Q: A tyrosine sits on a loop at the binding site of this PRC-barrel domain-containing protein from Bacillota. What does a 94-residue minibinder need to fit the surface around it?

The target is: MKKASEFIGLPVMSKVSGKKIAVIKDLVFSRNKFRILALMTHEGSVFKEAKIIKYKNIISVGKDAIIVNKENVIESAANIPEIFELIKERKKIIGEDVITEAGENIGIIKDIIIDEDNGKVLGFILSDGLIQDIMDGRNVLPYIYGITFGKDALMISNEIKTEFDKNKEYFKKLLELEQ

The starting binder is: SKLQELNERNAKIQTSLAQAAARQFGMPPPEPAMVFPMPPDALLVWIKFHKEFAKILYRGAKKSGASKELIDQYKEVIKQADELAKEVKELAAQ

Backbone model:
């Protein structure tokens, strides 16, 4: 598994030529599908559309590089309506609150745990809250059915919060081992 | 139902993993995991999370010289996660 933040700045290497063909600038994330749809290689501007690589066209995600077949996997986001609309929304997931059905804020999303094989979300790394913006307060919220993105927050059920609280300490140990 | 059985097995895997982690870190034994009724796609995501979590704990336990019993418990969790994921995929293909 890999954190979403670890994709940023990775070189994209062509398997056929062995050449570096791009650097990852950002992720195109579907809030409804809980997965990465594409990796952004060129940010859009007034004069240029964003360029992306569809996640399905990635051969492998390594520690130090992303491997694709040929340079032709880089394409304009404008020709892919779902991806184009997500880029236009400019909604960030990192920095959003996690709120229960009872209105309790349980933390802020600091990072996203990804299954690099398919781009699916496995979980979220949270802060303990605004006062605990240091590393030792972080927790993992596993992806569970019934988690949804609202307009301005990730929404979870009270049952999910209860299960999250049971596992807080051993998830902290997991994050320490990943260092 | 078959799906309910698979969800119950996933909760047992989570419980076994949390118990092993509690032993490794000297933490109180956790309560059994809650069963969340999940469709096959969501269940596969959670099983993968358990498997990846167990693999990290297994490597940490080996490096720290943990008991054979604890190491074998992590191996068993990984095996059960693989078996469960196969059965969920078979159910989803019906």
């Amino acid at each position: 598994m890999k954190k979403a933040s670890e994709f940023i700045g990775l070189p994209v290497m062509s398997k056929v030529s062995g050449k570096k063909i791009a650097v990852i600038k950002d992720l195109v994330f579907s809030r409804n599908k809980f997965r990465i749809l594409a990796l952004m290689t060129h940010e859009g501007s007034v004069f240029k559309e964003a360029k992306i690589i569809k996640y399905k066209n990635i051969i492998s995600v390594g520690k130090d590089a992303i491997i694709v077949n040929k340079e032709n996997v880089i394409e304009s986001a404008a020709n892919i309506p779902e991806i184009f609309e997500l880029i236009k929304e400019r909604k960030k997931i990192i920095g959003e609150d996690v709120i229960t059905e009872a209105g309790e804020n349980i933390g802020i999303i600091k990072d996203i745990i990804i299954d690099e094989d398919n781009g699916k979300v496995l979980g979220f790394i949270l802060s303990d809250g605004l006062i605990q913006d240091i590393m030792d307060g972080r927790n993992v919220l596993p992806y569970i059915y019934g988690i949804t993105f609202g307009k301005d927050a990730l929404m979870i059920s009270n049952e999910i919060k209860t299960e999250f609280d049971k596992n807080k300490e051993y998830f902290k140990k997991l994050l320490e081992l990943e260092q | 139902s078959k799906l309910q059985e698979l969800n119950e097995r996933n909760a047992k895997i989570q419980t076994s993993l949390a118990q092993a982690a509690a032993r490794q870190f000297g933490m109180p034994p956790p309560e059994p995991a809650m069963v969340f009724p999940m469709p096959p796609d969501a269940l596969l995501v959670w099983i993968k999370f358990h498997k990846e979590f167990a693999k990290i704990l297994y490597r940490g336990a080996k490096k720290s010289g943990a008991s054979k019993e604890l190491i074998d418990q992590y191996k068993e969790v990984i095996k059960q996660a693989d078996e469960l994921a196969k059965e969920v995929k078979e159910l989803a293909a019906q």

A: Comparing each variant with the parent sequence, the best design so far, gives a guide. Every structure and binding outcome here is a computed prediction, with no laboratory measurement behind it.

Q: Binder loop residue F36 rests against target I144, E159, I160 and E163. Should I expect F36->Y to boost binding?

A: No, expect a decline. The variant has no reliable pose, but the added hydroxyl may be costly to bury beside the isoleucines.

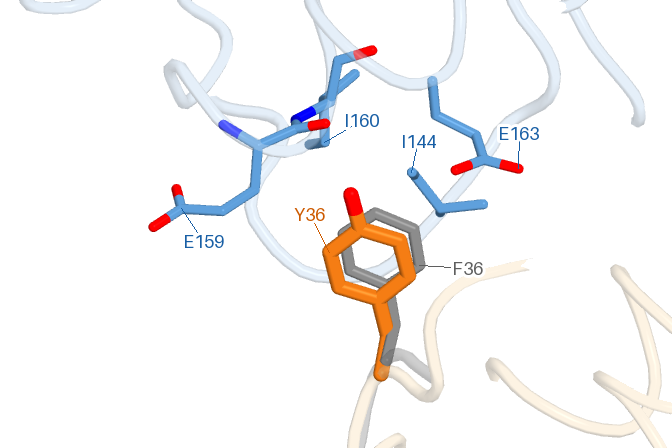
F36->Y, with the old side chain gray, the new one orange, and target I144, E159, I160 and E163 blue. Throughout, dashed lines are the polar contacts of just the one model drawn; a bond that most other predictions lack is treated as absent in the text.

Q: Binder loop residue P39 touches that tyrosine, target Y145. Can I order P39->I without worrying about losing binding?

A: No, predicted binding drops sharply, and the binder's placement becomes uncertain. Proline's rigid ring may shape the loop against the tyrosine.

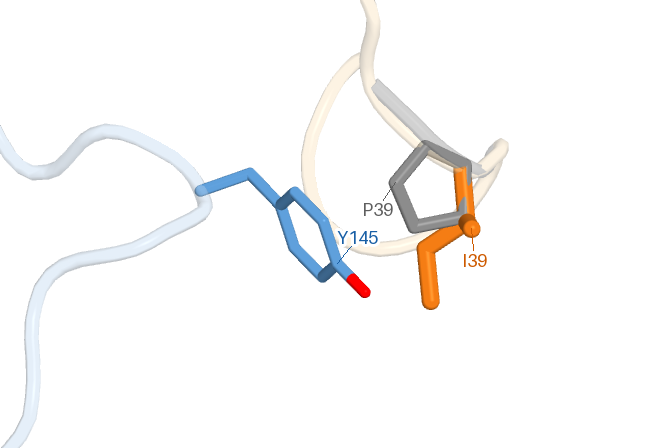
P39->I overlaid on the parent's pose, beside target Y145.

Q: In the binder, F25 on helix 1 meets target K173 and L177, and A42 on helix 2 meets target Y145. Does F25->R/A42->L improve, impair or maintain binding?

A: It likely impairs it, and no dependable pose is predicted. Arginine might repel the lysine, or leucine crowd the tyrosine; the effects cannot be separated.

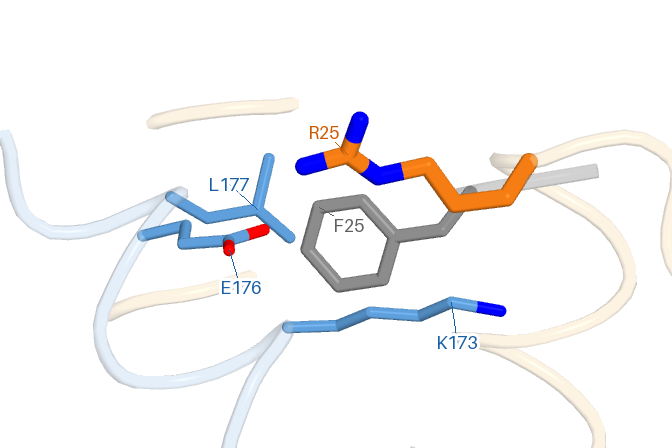
F25->R with target K173, E176 and L177.

Q: E52 on binder helix 2 lies against target M1. Is E52->D better, worse or equivalent?

A: A much worse binder, by prediction, with no settled pose. Aspartate keeps the charge but is one carbon shorter, so reach may matter.

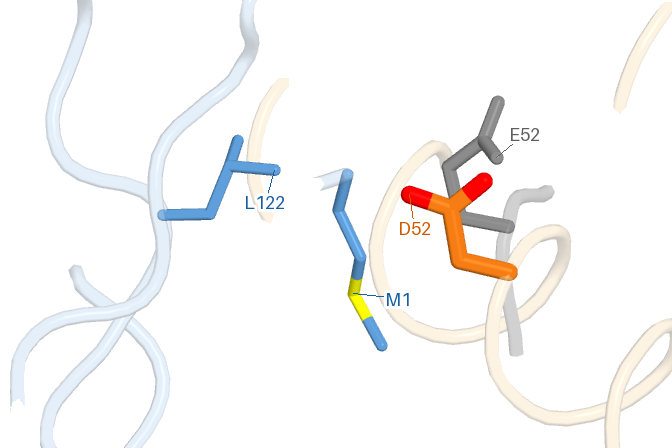
E52->D with target M1 and L122.

Q: Q14 on binder helix 1 hydrogen-bonds to target E163, and M27 in the binder loop touches target E169. Should I expect a boost from Q14->K/M27->L?

A: No, expect a steep decline. Lysine near glutamate sounds favorable, but there is no trustworthy pose to inspect, and this pair alone cannot show which substitution is responsible.

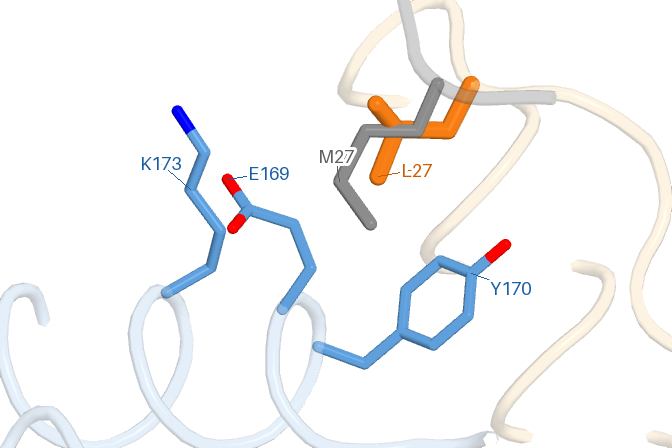
M27->L with target E169, Y170 and K173.

Q: Binder loop residue M38 leans on target Y145. Can I order M38->Q without losing binding?

A: Yes, binding is predicted to improve greatly, and Q38 joins the parent sequence. It contacts target I144 and Y145 and hydrogen-bonds to the Y145 backbone. Its amide supplies a polar group that methionine lacks, probably anchoring the loop. Elsewhere, the backbone of binder P32 bonds to target K166, and binder M34 settles against target E163.

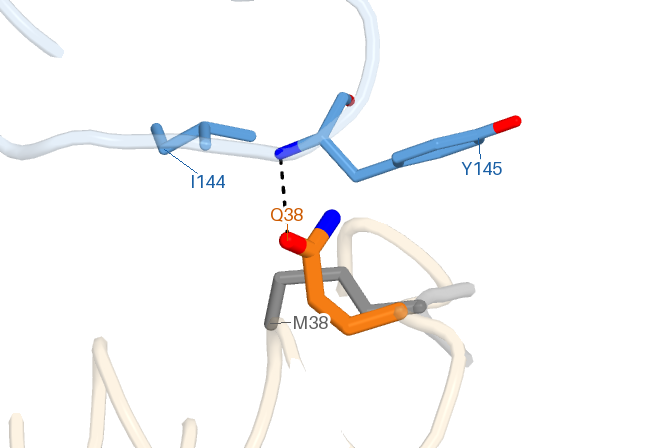
M38->Q with target I144 and Y145.

Q: K48 on binder helix 2 touches target D115 and L122 and forms salt bridges with D115 and D117. What is your estimate for K48->Y?

A: It likely impairs binding severely, with no clear pose predicted. Tyrosine is neutral and cannot replace those salt bridges, a plausible cause.

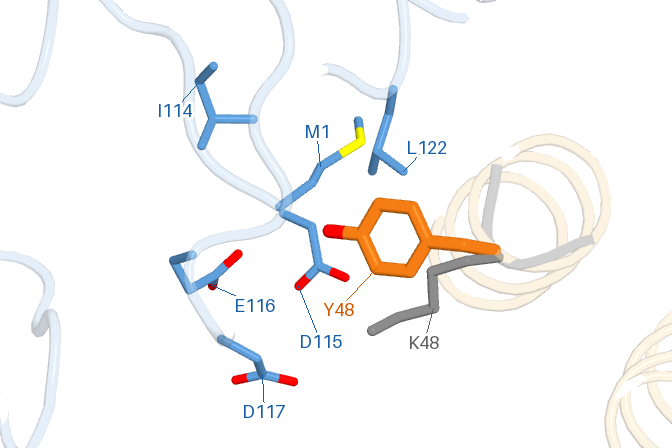
K48->Y overlaid on the parent's pose, near target D115, D117 and L122.

Q: Binder M27 now touches target E169, Y170 and K173. How do you rate M27->L alone?

A: A better binder, as modelled, so it is carried forward. Leucine keeps target E169 and Y170, while binder F25 gains target L174. A compact, less flexible side chain may fit better against the Y170 ring. This points to Q14->K as the earlier liability, although the parent sequence differs.

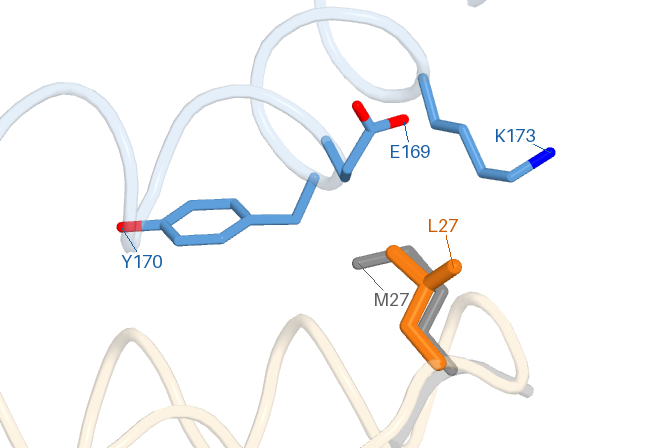
M27->L beside target E169, Y170 and K173.

Q: Back at binder K48, paired with target D115 and D117, should I expect K48->H to help?

A: No, expect a large decline. No convincing pose emerges. Histidine is shorter and mostly uncharged at neutral pH, so it probably serves the aspartates as poorly as tyrosine does.

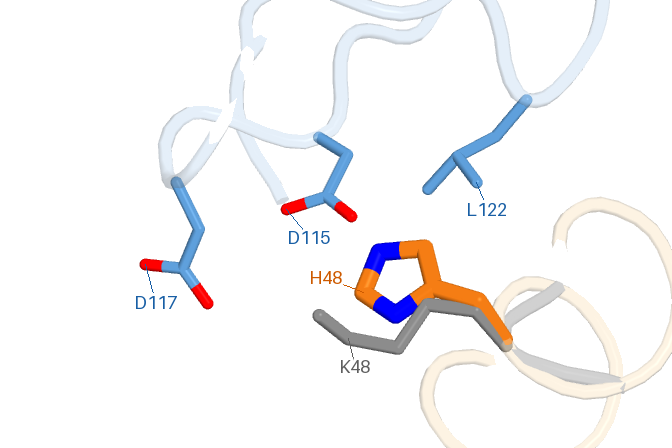
K48->H overlaid on the parent's pose, with target D115, D117 and L122.

Q: Given the hydrogen bond from binder Q14 to target E163, can I safely order Q14->Y?

A: No, predicted binding falls steeply. The tyrosine bonds to target N167 instead and touches N167 and F171. Binder A42 gains target Y145, but binder A18, F25 and E31 lose their packing against target Y170, L174 and K166, respectively. The bulky ring may shift helix 1.

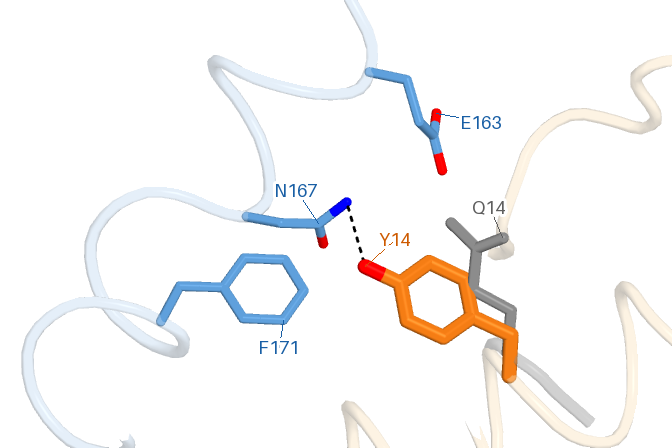
Q14->Y with target E163, N167 and F171.

Q: Binder loop residue P30 grazes target K166, while binder K48 holds the target's aspartates. Does P30->W/K48->H improve, impair or maintain binding?

A: It is predicted to impair it badly, leaving the pose unresolved. K48->H is very damaging alone, so this says little about tryptophan.

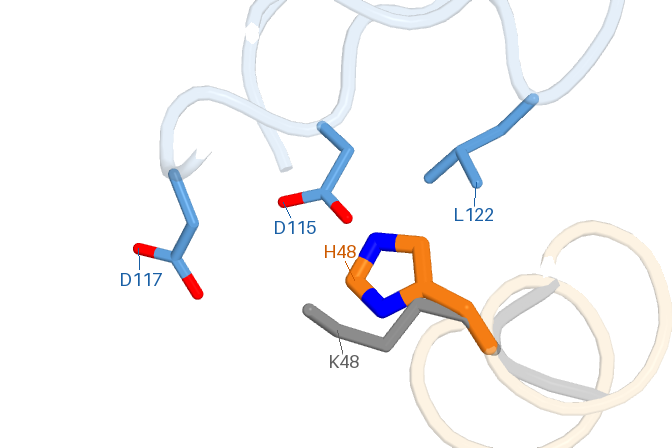
K48->H from the paired substitution, overlaid on the parent's pose near target D115, D117 and L122.

Q: F53 on binder helix 2 nestles among target M1, I113, V140, F171 and L174. Is F53->A better, worse or equivalent?

A: About equivalent in predicted binding, so the parent sequence stays. Alanine retains only target L174. Binder L17, A42 and I56 gain target Y170, Y145 and L177, respectively, while binder F25 loses Y170 and L174. Repacking may compensate, but the contacts do not fully explain this tolerance.

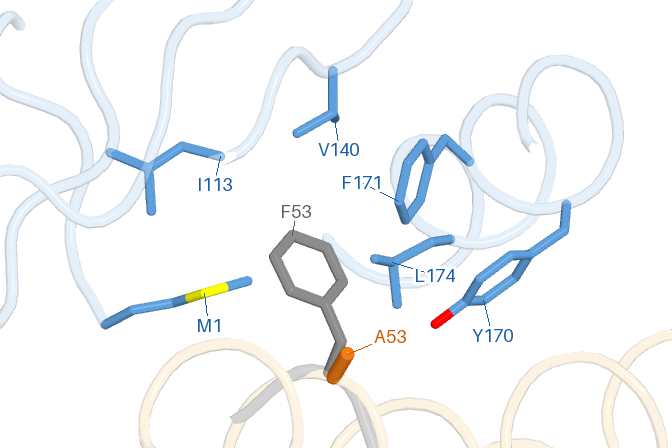
F53->A with target M1, I113, V140, Y170, F171 and L174.

Q: Binder loop residue M34 touches target E159, T162 and E163, its backbone bonding to E163. F49 on binder helix 2 meets target L122, V140, P142 and F171. Should I expect a boost from M34->H/F49->M?

A: No, expect a decline. Histidine keeps only the backbone bond, and methionine only target L122 and P142. Binder A18 and F25 also lose contacts, though binder L57 reaches target Y170. Thinner packing is a likely cause, but neither substitution is isolated.

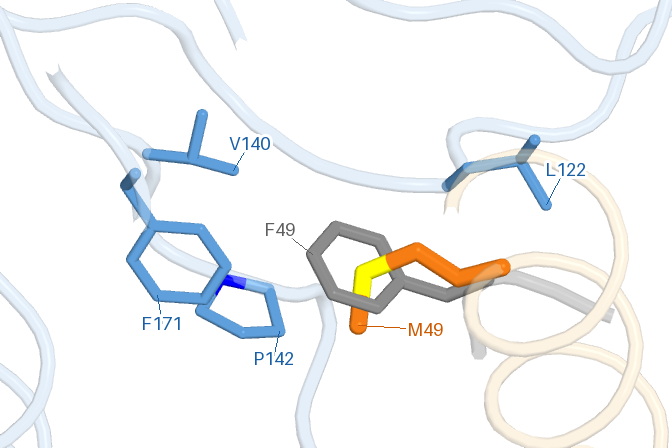
F49->M with target L122, V140, P142 and F171.

Q: Binder P39 still rests on target Y145. With Q38 now its neighbor, can I order P39->I without worry?

A: No, predicted binding again drops sharply. Isoleucine finds no lasting contact, and binder F25 loses target Y170 and L174. Binder E31 trades packing for a salt bridge with target K166. These distant changes fit the idea that proline organizes the loop.

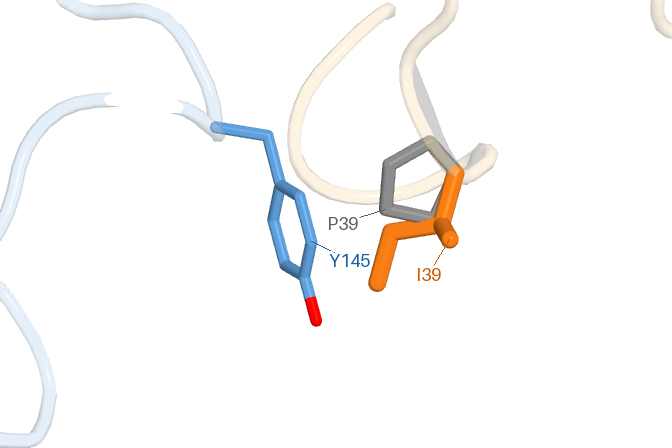
P39->I beside target Y145.

Q: On binder helix 2, I56 touches target M1, L174 and E178, and L57 touches target L174. What is your estimate for I56->L/L57->G?

A: Predicted binding improves, and both enter the parent sequence. Leucine keeps target M1 and E178, while glycine only brushes L174 and L177. Binder L17 gains target F171 and L174, and binder A21 gains L174, although binder F25, P32 and M34 give up some contact. Removing bulk may let helix 1 approach, but neither substitution can take sole credit.

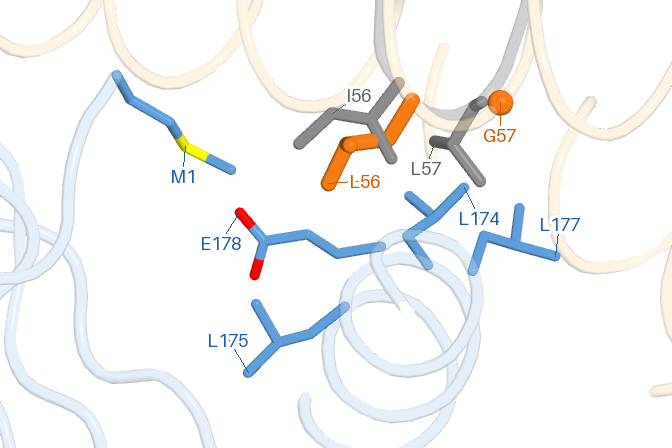
I56->L/L57->G with target M1, L174, L175, L177 and E178.

Q: Binder Q38 touches target I144 and Y145 and bonds to the latter's backbone. V45 on binder helix 2 meets target L122 and Y143. Is Q38->Y/V45->Y better, worse or equivalent?

A: A far worse binder, as computed. Binder Y38 keeps the packing but loses the hydrogen bond. Binder Y45 leaves target L122 and bonds to K120. Binder F36 also loses target I144 and I160, and binder L17 loses F171. The missing anchor, the added bulk or both could be responsible.

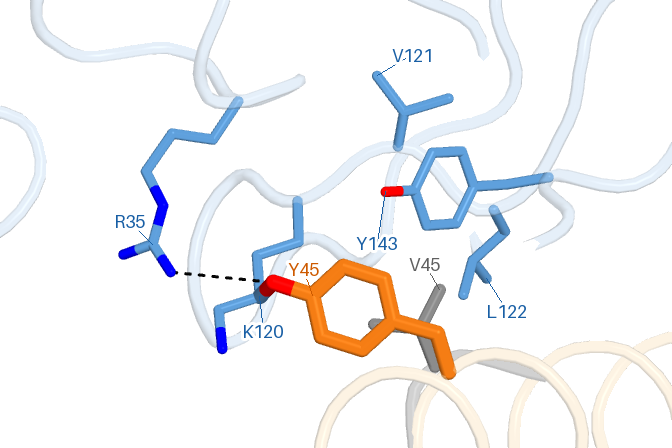
V45->Y with target R35, K120, V121, L122 and Y143.

Q: Which design ranks highest overall?

A: The one carrying M27->L/M38->Q/I56->L/L57->G, predicted to bind far better than the start.

Its sequence is: SKLQELNERNAKIQTSLAQAAARQFGLPPPEPAMVFPQPPDALLVWIKFHKEFAKLGYRGAKKSGASKELIDQYKEVIKQADELAKEVKELAAQ

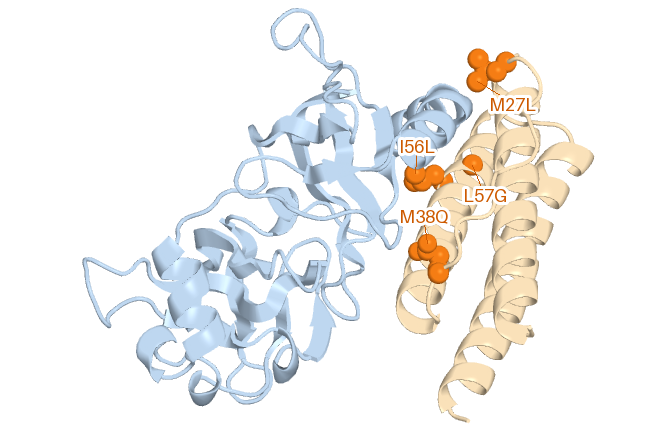
The final complex, with the target pale blue, the binder pale orange and side chains that differ from the start as orange spheres.

Q: What does this target want from a binder?

A: Around target I144 and Y145, the predictions favor a binder loop with phenylalanine at 36, a hydrogen-bonding glutamine at 38 and proline at 39. They also favor polar side chains with reach: binder K48 for target D115 and D117, binder E52 for target M1, and binder Q14 for target E163.

The target's helical face around Y170, F171 and L174 appears to suit nonpolar packing from binder L17, A21, F25, L27 and F49. Binder L56 and G57 are favored as a pair, while the ring at 53 seems dispensable.

The predictions argue against removing the binder's charge at 48, shortening 52, putting isoleucine at 39, or placing tyrosine at 14 or 36.